Side-chain swaps in a nanobody against SAGA-associated factor 29

The starting design was a nanobody modelled against SAGA-associated factor 29 from Pancrustacea. Its CDR1 and CDR2 loops lay across acidic and aromatic patches, while CDR3 and part of the framework met a neighbouring loop. All structures and binding outcomes here were computed, and none was measured.

Target: MQLHTAAVNDMVACLVRGSEGEDNWILAEVVSYNPATNKYEVDDIDEEQKERHTLSRRRVYPLPLMRANPEVNPEALYPKGSIVMALYPQTTCFYKAVINRLPTLATEEYEVLFEDPTYADGYSPPLMVAQRYVIQIKDVSKKK

Starting nanobody: EVQLVESGGGLVQAGGSLRLSCVASGISVRYSFMAWYRQPPGNERDWVATIVRSRIQYADSVKGRFTVSRDNAKNTLYLQMNSLEPEDTATYYCWDAQKQIWGQGTLVTVSS

Computed backbone of the complex, before any changes:
């Protein structure tokens, strides 16, 4: 487990609790970090639904500009068919998606398919999402 | 538990207007990936509109006549339907993508 402090103005992925008590993954900008309480202030920068959150450090995940280099460590890539949380283009929320095509260069994006009921097969047309904005869900919800 | 409850359906004359509501529980409409669908009598369910955060898309058949909006404080998604036509007669459903949950639907009948 790697922990490091995100800097002011960094973009981060945050696990925020909604009004119904459910968890949501958002893209946010770091406003401040208080080392005495180990809490961040972050801004959800959605143009129409801006909101500042105070979050424990464990809910704030850095998004490094570079993730995997397919030519050097291809095992660090999420495989085709993986279920991931990906930033929906032109929004500040991550939603469930399936990896459709892997990048072949460190600068190349993933091709993902978002679950989307507007299409007959239940998935969006392929969308390109930068590696830094694709995060994998470690825990998959299961029925007991 | 996620639940979606539609309301606001009824009988309306052609050219009229109606606003449908979808009250959510278990998810916050603020963050949700949601859609409106409709099922005309004896037909398959048709897509009407989708909302993802602040992005909204409409089916060509309703563009310019229908508007999706939401009220985060009431945790409610709305479908404002204007210039209604008899072909808009259907049971209207809201849907949440992440939980893949449908509401029970609300019937809209547009008379000529």
């Amino acid at each position: 487990m790697q922990l490091h402090t995100a800097a002011v103005n960094d973009m981060v992925a945050c696990l925020v609790r909604g009004s119904e008590g459910e968890d949501n993954w958002i893209l946010a900008e770091v406003v401040s970090y208080n080392p005495a309480t180990n809490k961040y202030e972050v801004d959800d920068i959605d143009e129409e639904q801006k909101e500042r959150h105070t979050l424990s450090r464990r809910r704030v995940y850095p998004l490094p500009l570079m993730r995997a280099n397919p030519e050097v460590n291809p095992e660090a890539l999420y495989p085709k068919g993986s279920i991931v949380m990906a930033l929906y283009p032109q929004t500040t929320c991550f939603y469930k998606a399936v990896i459709n095509r892997l990048p072949t260069l460190a600068t190349e994006e993933y091709e993902v398919l978002f679950e989307d009921p507007t299409y007959a097969d239940g998935y969006s047309p392929p969308l390109m999402v930068a590696q830094r904005y694709v995060i994998q869900i470690k825990d998959v919800s299961k029925k007991k | 538990e996620v639940q979606l409850v539609e309301s606001g359906g009824g009988l309306v004359q052609a050219g009229g207007s109606l606003r449908l509501s979808c009250v959510a529980s278990g998810i916050s409409v603020r963050y949700s990936f949601m859609a409106w669908y409709r099922q005309p009598p004896g037909n398959e369910r048709d897509w009407v509109a989708t909302i993802v955060r602040s992005r909204i898309q409409y089916a060509d058949s309703v563009k310019g006549r229908f508007t999706v909006s939401r009220d985060n404080a009431k945790n409610t998604l709305y479908l404002q339907m204007n210039s209604l036509e008899p072909e808009d007669t259907a049971t209207y459903y809201c849907w949440d993508a992440q939980k893949q949950i449908w509401g029970q639907g609300t019937l809209v009948t547009v008379s000529s």

Numbering runs sequentially along each chain. Swapped residues always belong to the binder, and the partners they touched belong to the target. Each design was made from the incumbent, the best design so far, and compared with it.

The first design put tyrosine in place of Thr50, phenylalanine in place of Arg55, methionine in place of Trp95 and glutamate in place of Gln98. Thr50 had grazed Asp116 and Thr118, Arg55 lay along Tyr88 to Thr91, and the other two touched Pro117 and Tyr95, respectively. It came out far behind in the prediction, with no reliable pose to explain why.

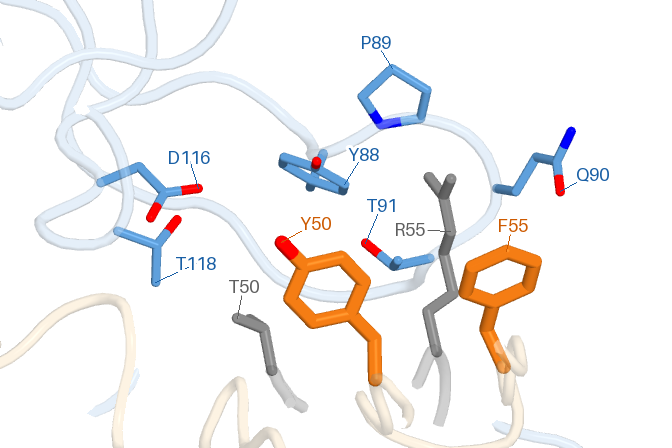
Phenylalanine in place of Arg55 and tyrosine in place of Thr50 near target Tyr88 and Thr118, with old side chains gray, new ones orange and target residues blue. The close-ups each come from a single predicted structure, whose polar contacts are dashed; the text counts only contacts that most of the models share.

Next came leucine in place of Met34, which had no lasting contact, and serine in place of Ala97, which brushed Glu115. The pair was predicted to stabilize the complex and was kept. Ser97 hydrogen-bonded to the Glu115 backbone, a plausible gain from its hydroxyl, though Leu34 may have helped indirectly.

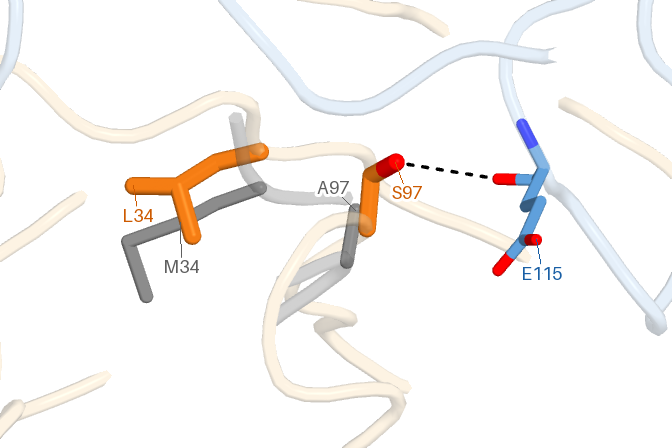
Serine in place of Ala97 and leucine in place of Met34, with target Glu115.

Glutamine in place of Arg53 accompanied arginine in place of Gln57. Arg53 had salt-bridged Asp44 and Asp46, whereas Gln57 lacked a steady partner. This design came out ahead in the prediction and became the incumbent. Gln53 hydrogen-bonded to Thr92, and Arg57 reached Asp116, Thr118 and Tyr119. Binder Arg30 took over both vacated aspartates, so the design probably gained an anchor without leaving those charges unpaired.

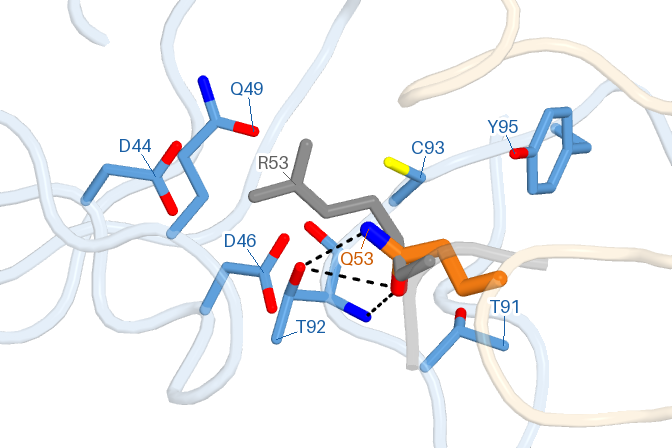
Glutamine in place of Arg53 near target Asp44, Asp46 and Thr92.

Another design carried arginine in place of Ile27, histidine in place of both Arg30 and Tyr31, and tyrosine in place of Thr50. Ile27 had skimmed Glu20 and Glu22, Arg30 paired with acids, Tyr31 rested against Asn24, Ile26 and Cys93, and Thr50 hydrogen-bonded to Thr118. The swaps were predicted to diminish binding sharply. No dependable pose emerged, but histidine, mostly neutral, would probably replace arginine's salt bridges poorly.

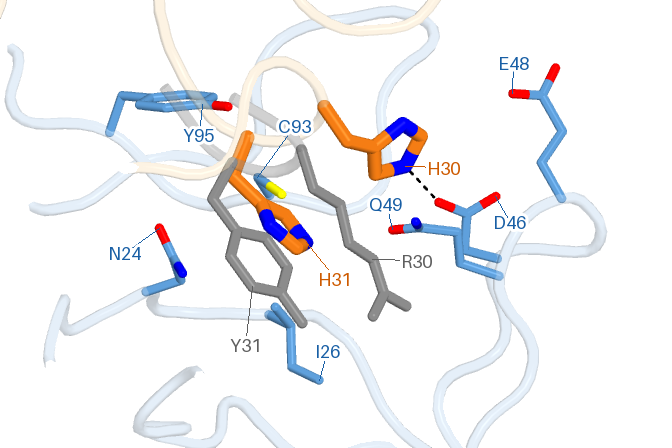
Histidine in place of Tyr31 and Arg30 near target Ile26, Asp46 and Cys93.

Phenylalanine in place of Ile27, beside Glu22, was paired with glutamine in place of Tyr31, on the Ile26 patch. In the prediction, the design came out far behind. Phe27 leaned on Glu22, but nearby hydrogen bonds to target Ser19 and Glu20 vanished. Gln31 kept Cys93 while losing Asn24 and Ile26, suggesting that a flexible amide covered this surface less well than a ring.

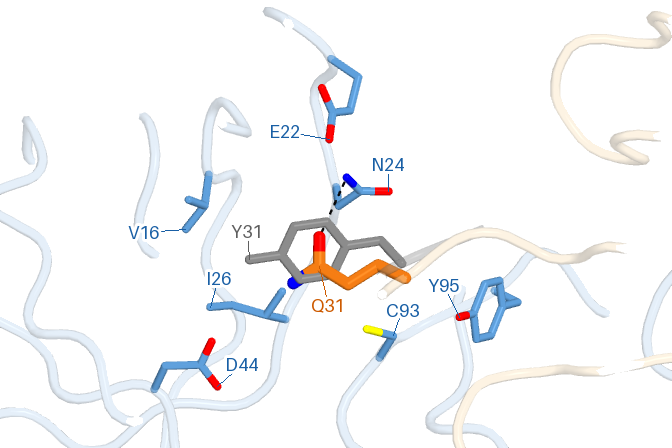
Glutamine in place of Tyr31 near target Asn24, Ile26 and Cys93.

The next swaps were alanine in place of Ser32, isoleucine in place of Val52, phenylalanine in place of Arg55 and lysine in place of Gln100. Val52 and Arg55 had both rested on Tyr88, while Ser32 only grazed Tyr95 and Gln100 grazed Pro117. Predicted to boost binding, all four were carried forward. The larger Ile52 now reached Thr91, and Phe55 lay against Tyr88 and Gln90. Fuller nonpolar packing may have helped, although no swap was isolated.

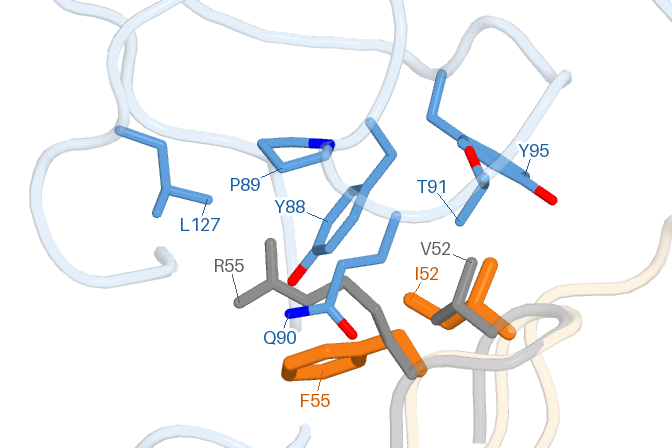
Phenylalanine in place of Arg55 and isoleucine in place of Val52 near target Tyr88, Gln90 and Thr91.

Asparagine in place of Ile27 came with tyrosine in place of both Ser28 and Phe55, and leucine in place of Arg57. Ile27 had made only glancing contact, Ser28 hydrogen-bonded to Ser19 and Glu22, Phe55 covered Tyr88 and Gln90, and Arg57 bonded to Thr118 and Tyr119. The combination was predicted to destabilize the complex greatly. Tyr28 merely rested on Glu22 and Leu57 scarcely reached Tyr119, so lost hydrogen bonds at both ends were a likely cost.

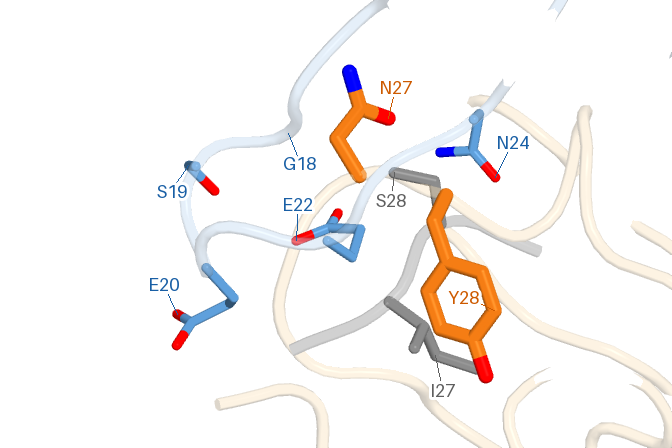
Tyrosine in place of Ser28 and asparagine in place of Ile27 near target Ser19 and Glu22.

Within CDR1, one design put asparagine in place of Gly26, glycine in place of Ser28, tyrosine in place of Arg30 and lysine in place of Tyr31. The old residues' partners included Glu20, Ser19, Glu51 and Ile26, respectively. It came out behind in the prediction. Lys31 salt-bridged Asp44 and Tyr30 hydrogen-bonded to Asp46 and Glu48, apparently too little to repay the loss of the serine hydroxyl and the Glu51 bridge.

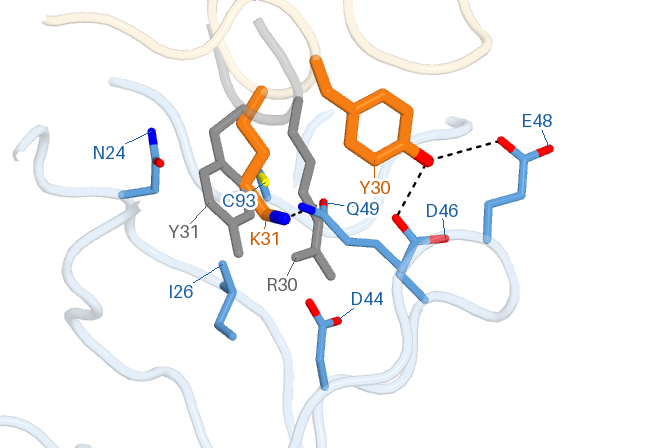
Lysine in place of Tyr31 and tyrosine in place of Arg30 near target Asp44, Asp46 and Glu48.

Valine in place of Gly26 and aspartate in place of Ser28 altered the residues bonded to Ser19, Glu20 and Glu22. They were predicted to diminish binding. Val26 touched Glu20 without the backbone hydrogen bond, and Asp28 had no steady partner, perhaps because the glutamates repelled it.

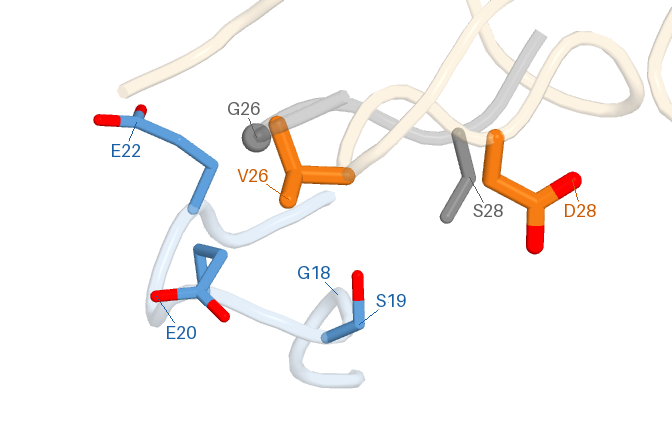
Aspartate in place of Ser28 and valine in place of Gly26 near target Glu20 and Glu22.

Arginine returned in place of Phe55, which had covered Tyr88 and Gln90, alongside leucine in place of Gln98, which touched Tyr95. The design came out about level in the prediction, and the incumbent stayed. Arg55 met Tyr88 and bonded to the Pro89 backbone, while Leu98 kept Tyr95. A ring at binder position 55 thus seemed dispensable.

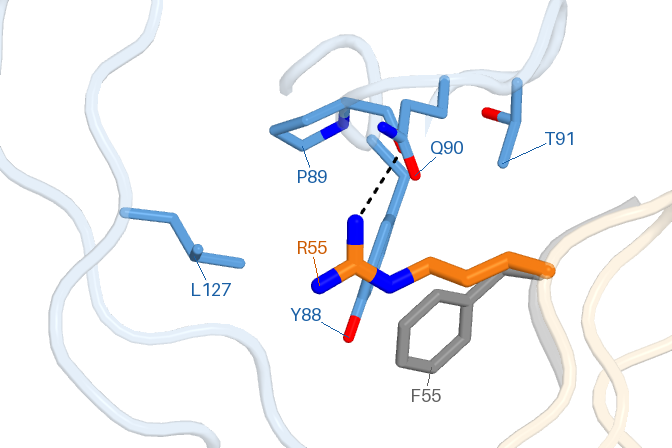
Arginine in place of Phe55 near target Tyr88 and Pro89.

Serine in place of Arg30 was combined with phenylalanine in place of Ser54. Arg30 had bridged Asp44 and Glu51, and Ser54 had bonded to the Gln90 backbone. A less stable complex was predicted. Ser30 hydrogen-bonded to Gln49 and Phe54 sat against Asp46 and Glu48, probably a poor exchange of charge pairing for a nonpolar ring among acids.

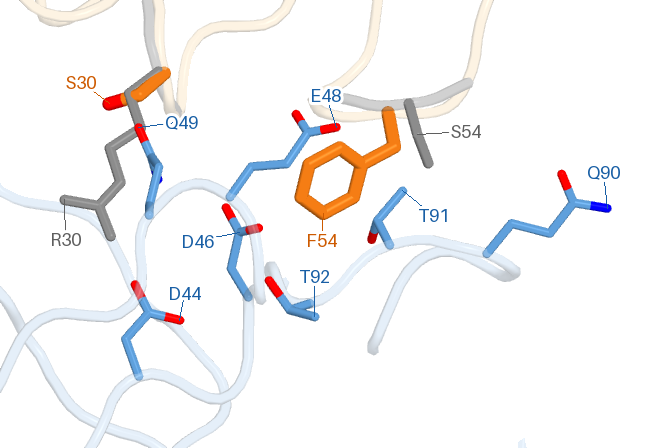
Serine in place of Arg30 and phenylalanine in place of Ser54 near target Asp46, Glu48 and Gln49.

Tryptophan went in place of both Tyr31, on the Ile26 patch, and Arg57, bonded to Thr118 and Tyr119. The prediction left this design far behind. Trp31 preserved tyrosine's contacts, but Trp57 turned to Tyr88, and binder Ser28 lost Ser19. Added bulk apparently could not substitute for those hydrogen bonds.

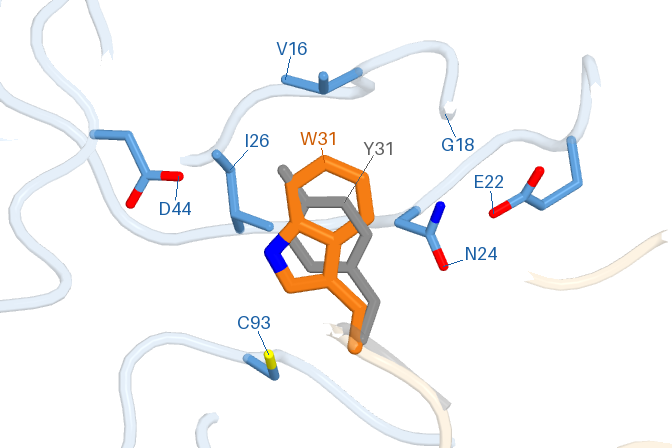
Tryptophan in place of Tyr31 near target Val16, Ile26 and Cys93.

Arginine in place of Phe55, over Tyr88, was then tried with lysine in place of Arg57, the partner of Thr118 and Tyr119. This pair was predicted to diminish binding. Arg55 bonded to Pro89 and Gln90, while Lys57 kept the hydrogen bond to Tyr119 but not to Thr118. Since Arg55 had been tolerated earlier, suspicion fell on lysine, which lacks arginine's broad hydrogen-bonding group.

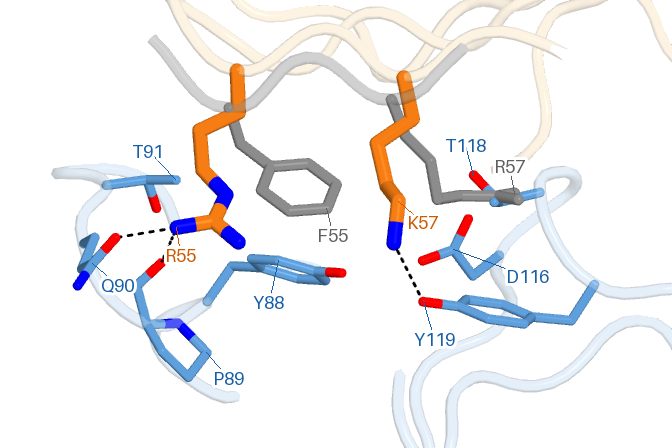
Arginine in place of Phe55 and lysine in place of Arg57 near target Gln90, Thr118 and Tyr119.

Methionine in place of both Tyr31 and Arg57 again changed the partners of Ile26 and Tyr119. The swaps were predicted to destabilize the complex severely. With no trustworthy pose, the contacts offered no explanation.

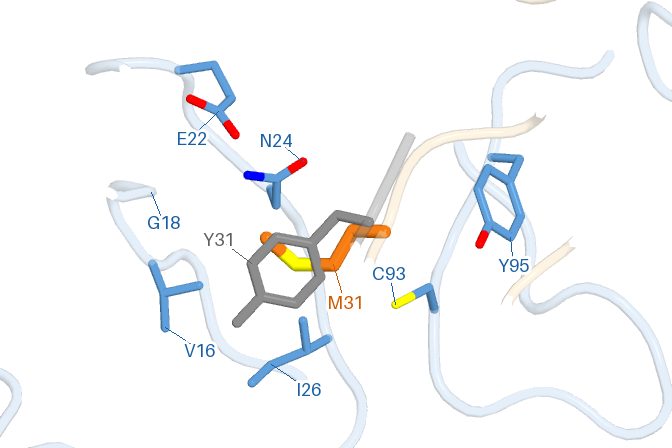
Methionine in place of Tyr31 near target Val16, Ile26 and Cys93.

A further design had glycine in place of Ser28, isoleucine in place of Arg30, glutamine in place of Phe55 and lysine in place of Arg57. Their partners had included Ser19, Asp44, Tyr88 and Thr118, respectively. It came out far behind in the prediction. The pose was uncertain, though disturbing several polar anchors together was a plausible cause.

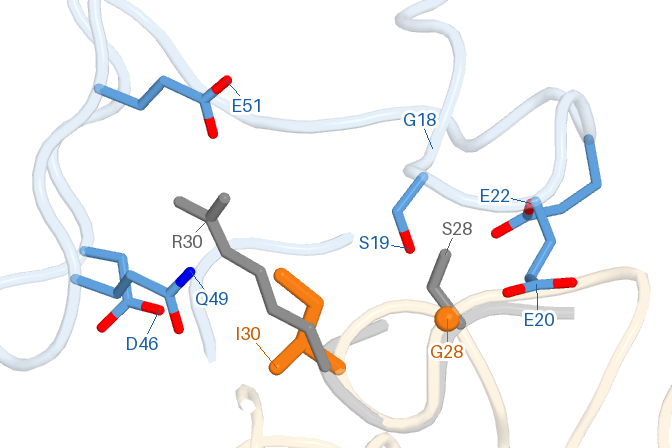
Isoleucine in place of Arg30 and glycine in place of Ser28, laid onto the incumbent's pose near target Ser19, Glu22 and Glu51.

Histidine in place of Phe33, which lay against Tyr95 and Asp116, joined phenylalanine in place of Arg57, bonded to Thr118 and Tyr119. Binding was predicted to diminish greatly. His33 kept its neighbours and added Pro117 and a bond to the Glu115 backbone, whereas Phe57 only rested on Thr118. The missing arginine bonds again seemed costly, though histidine may have contributed.

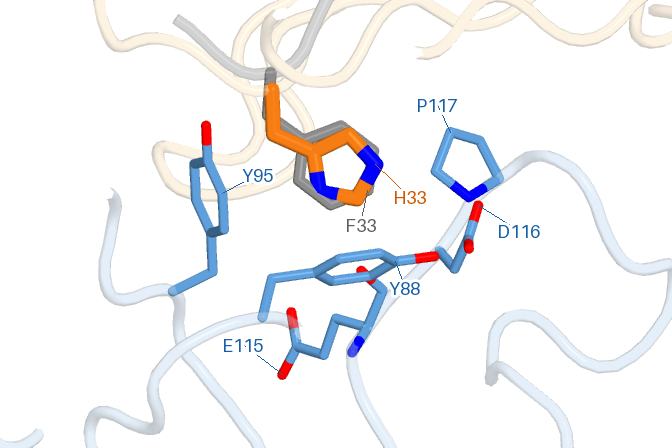
Histidine in place of Phe33 near target Tyr95, Glu115 and Asp116.

The best overall was the sixth design, far ahead of the start in the prediction and with a confidently modelled interface. It carried Ala32, Leu34, Ile52, Gln53, Phe55, Arg57, Ser97 and Lys100.

Final nanobody: EVQLVESGGGLVQAGGSLRLSCVASGISVRYAFLAWYRQPPGNERDWVATIIQSFIRYADSVKGRFTVSRDNAKNTLYLQMNSLEPEDTATYYCWDSQKKIWGQGTLVTVSS

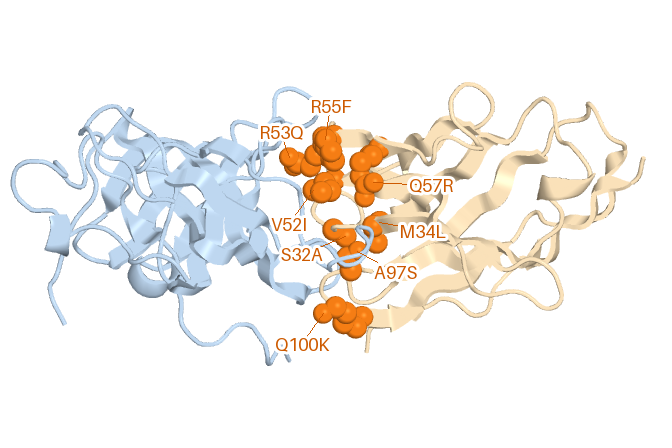
The final complex, with the target pale blue, the binder pale orange and side chains differing from the start as orange spheres.

For this target, the predictions favored a CDR1 with Gly26 and Ser28 hydrogen-bonding along target Ser19 to Glu22, Arg30 pairing with the acidic patch, and Tyr31 covering target Val16, Asn24, Ile26 and Cys93. Around target Tyr88 and Tyr95 they favored nonpolar packing from binder Phe33 and Ile52, with phenylalanine or arginine at position 55. Polar partners completed the interface, with binder Gln53 meeting Thr92 and binder Arg57 meeting Thr118 and Tyr119. They disfavored bulk or negative charge at binder position 28, tyrosine at 50, and every replacement tried for Arg30, Tyr31 or Arg57. Because swaps always came in groups, these preferences for single positions remain inferences.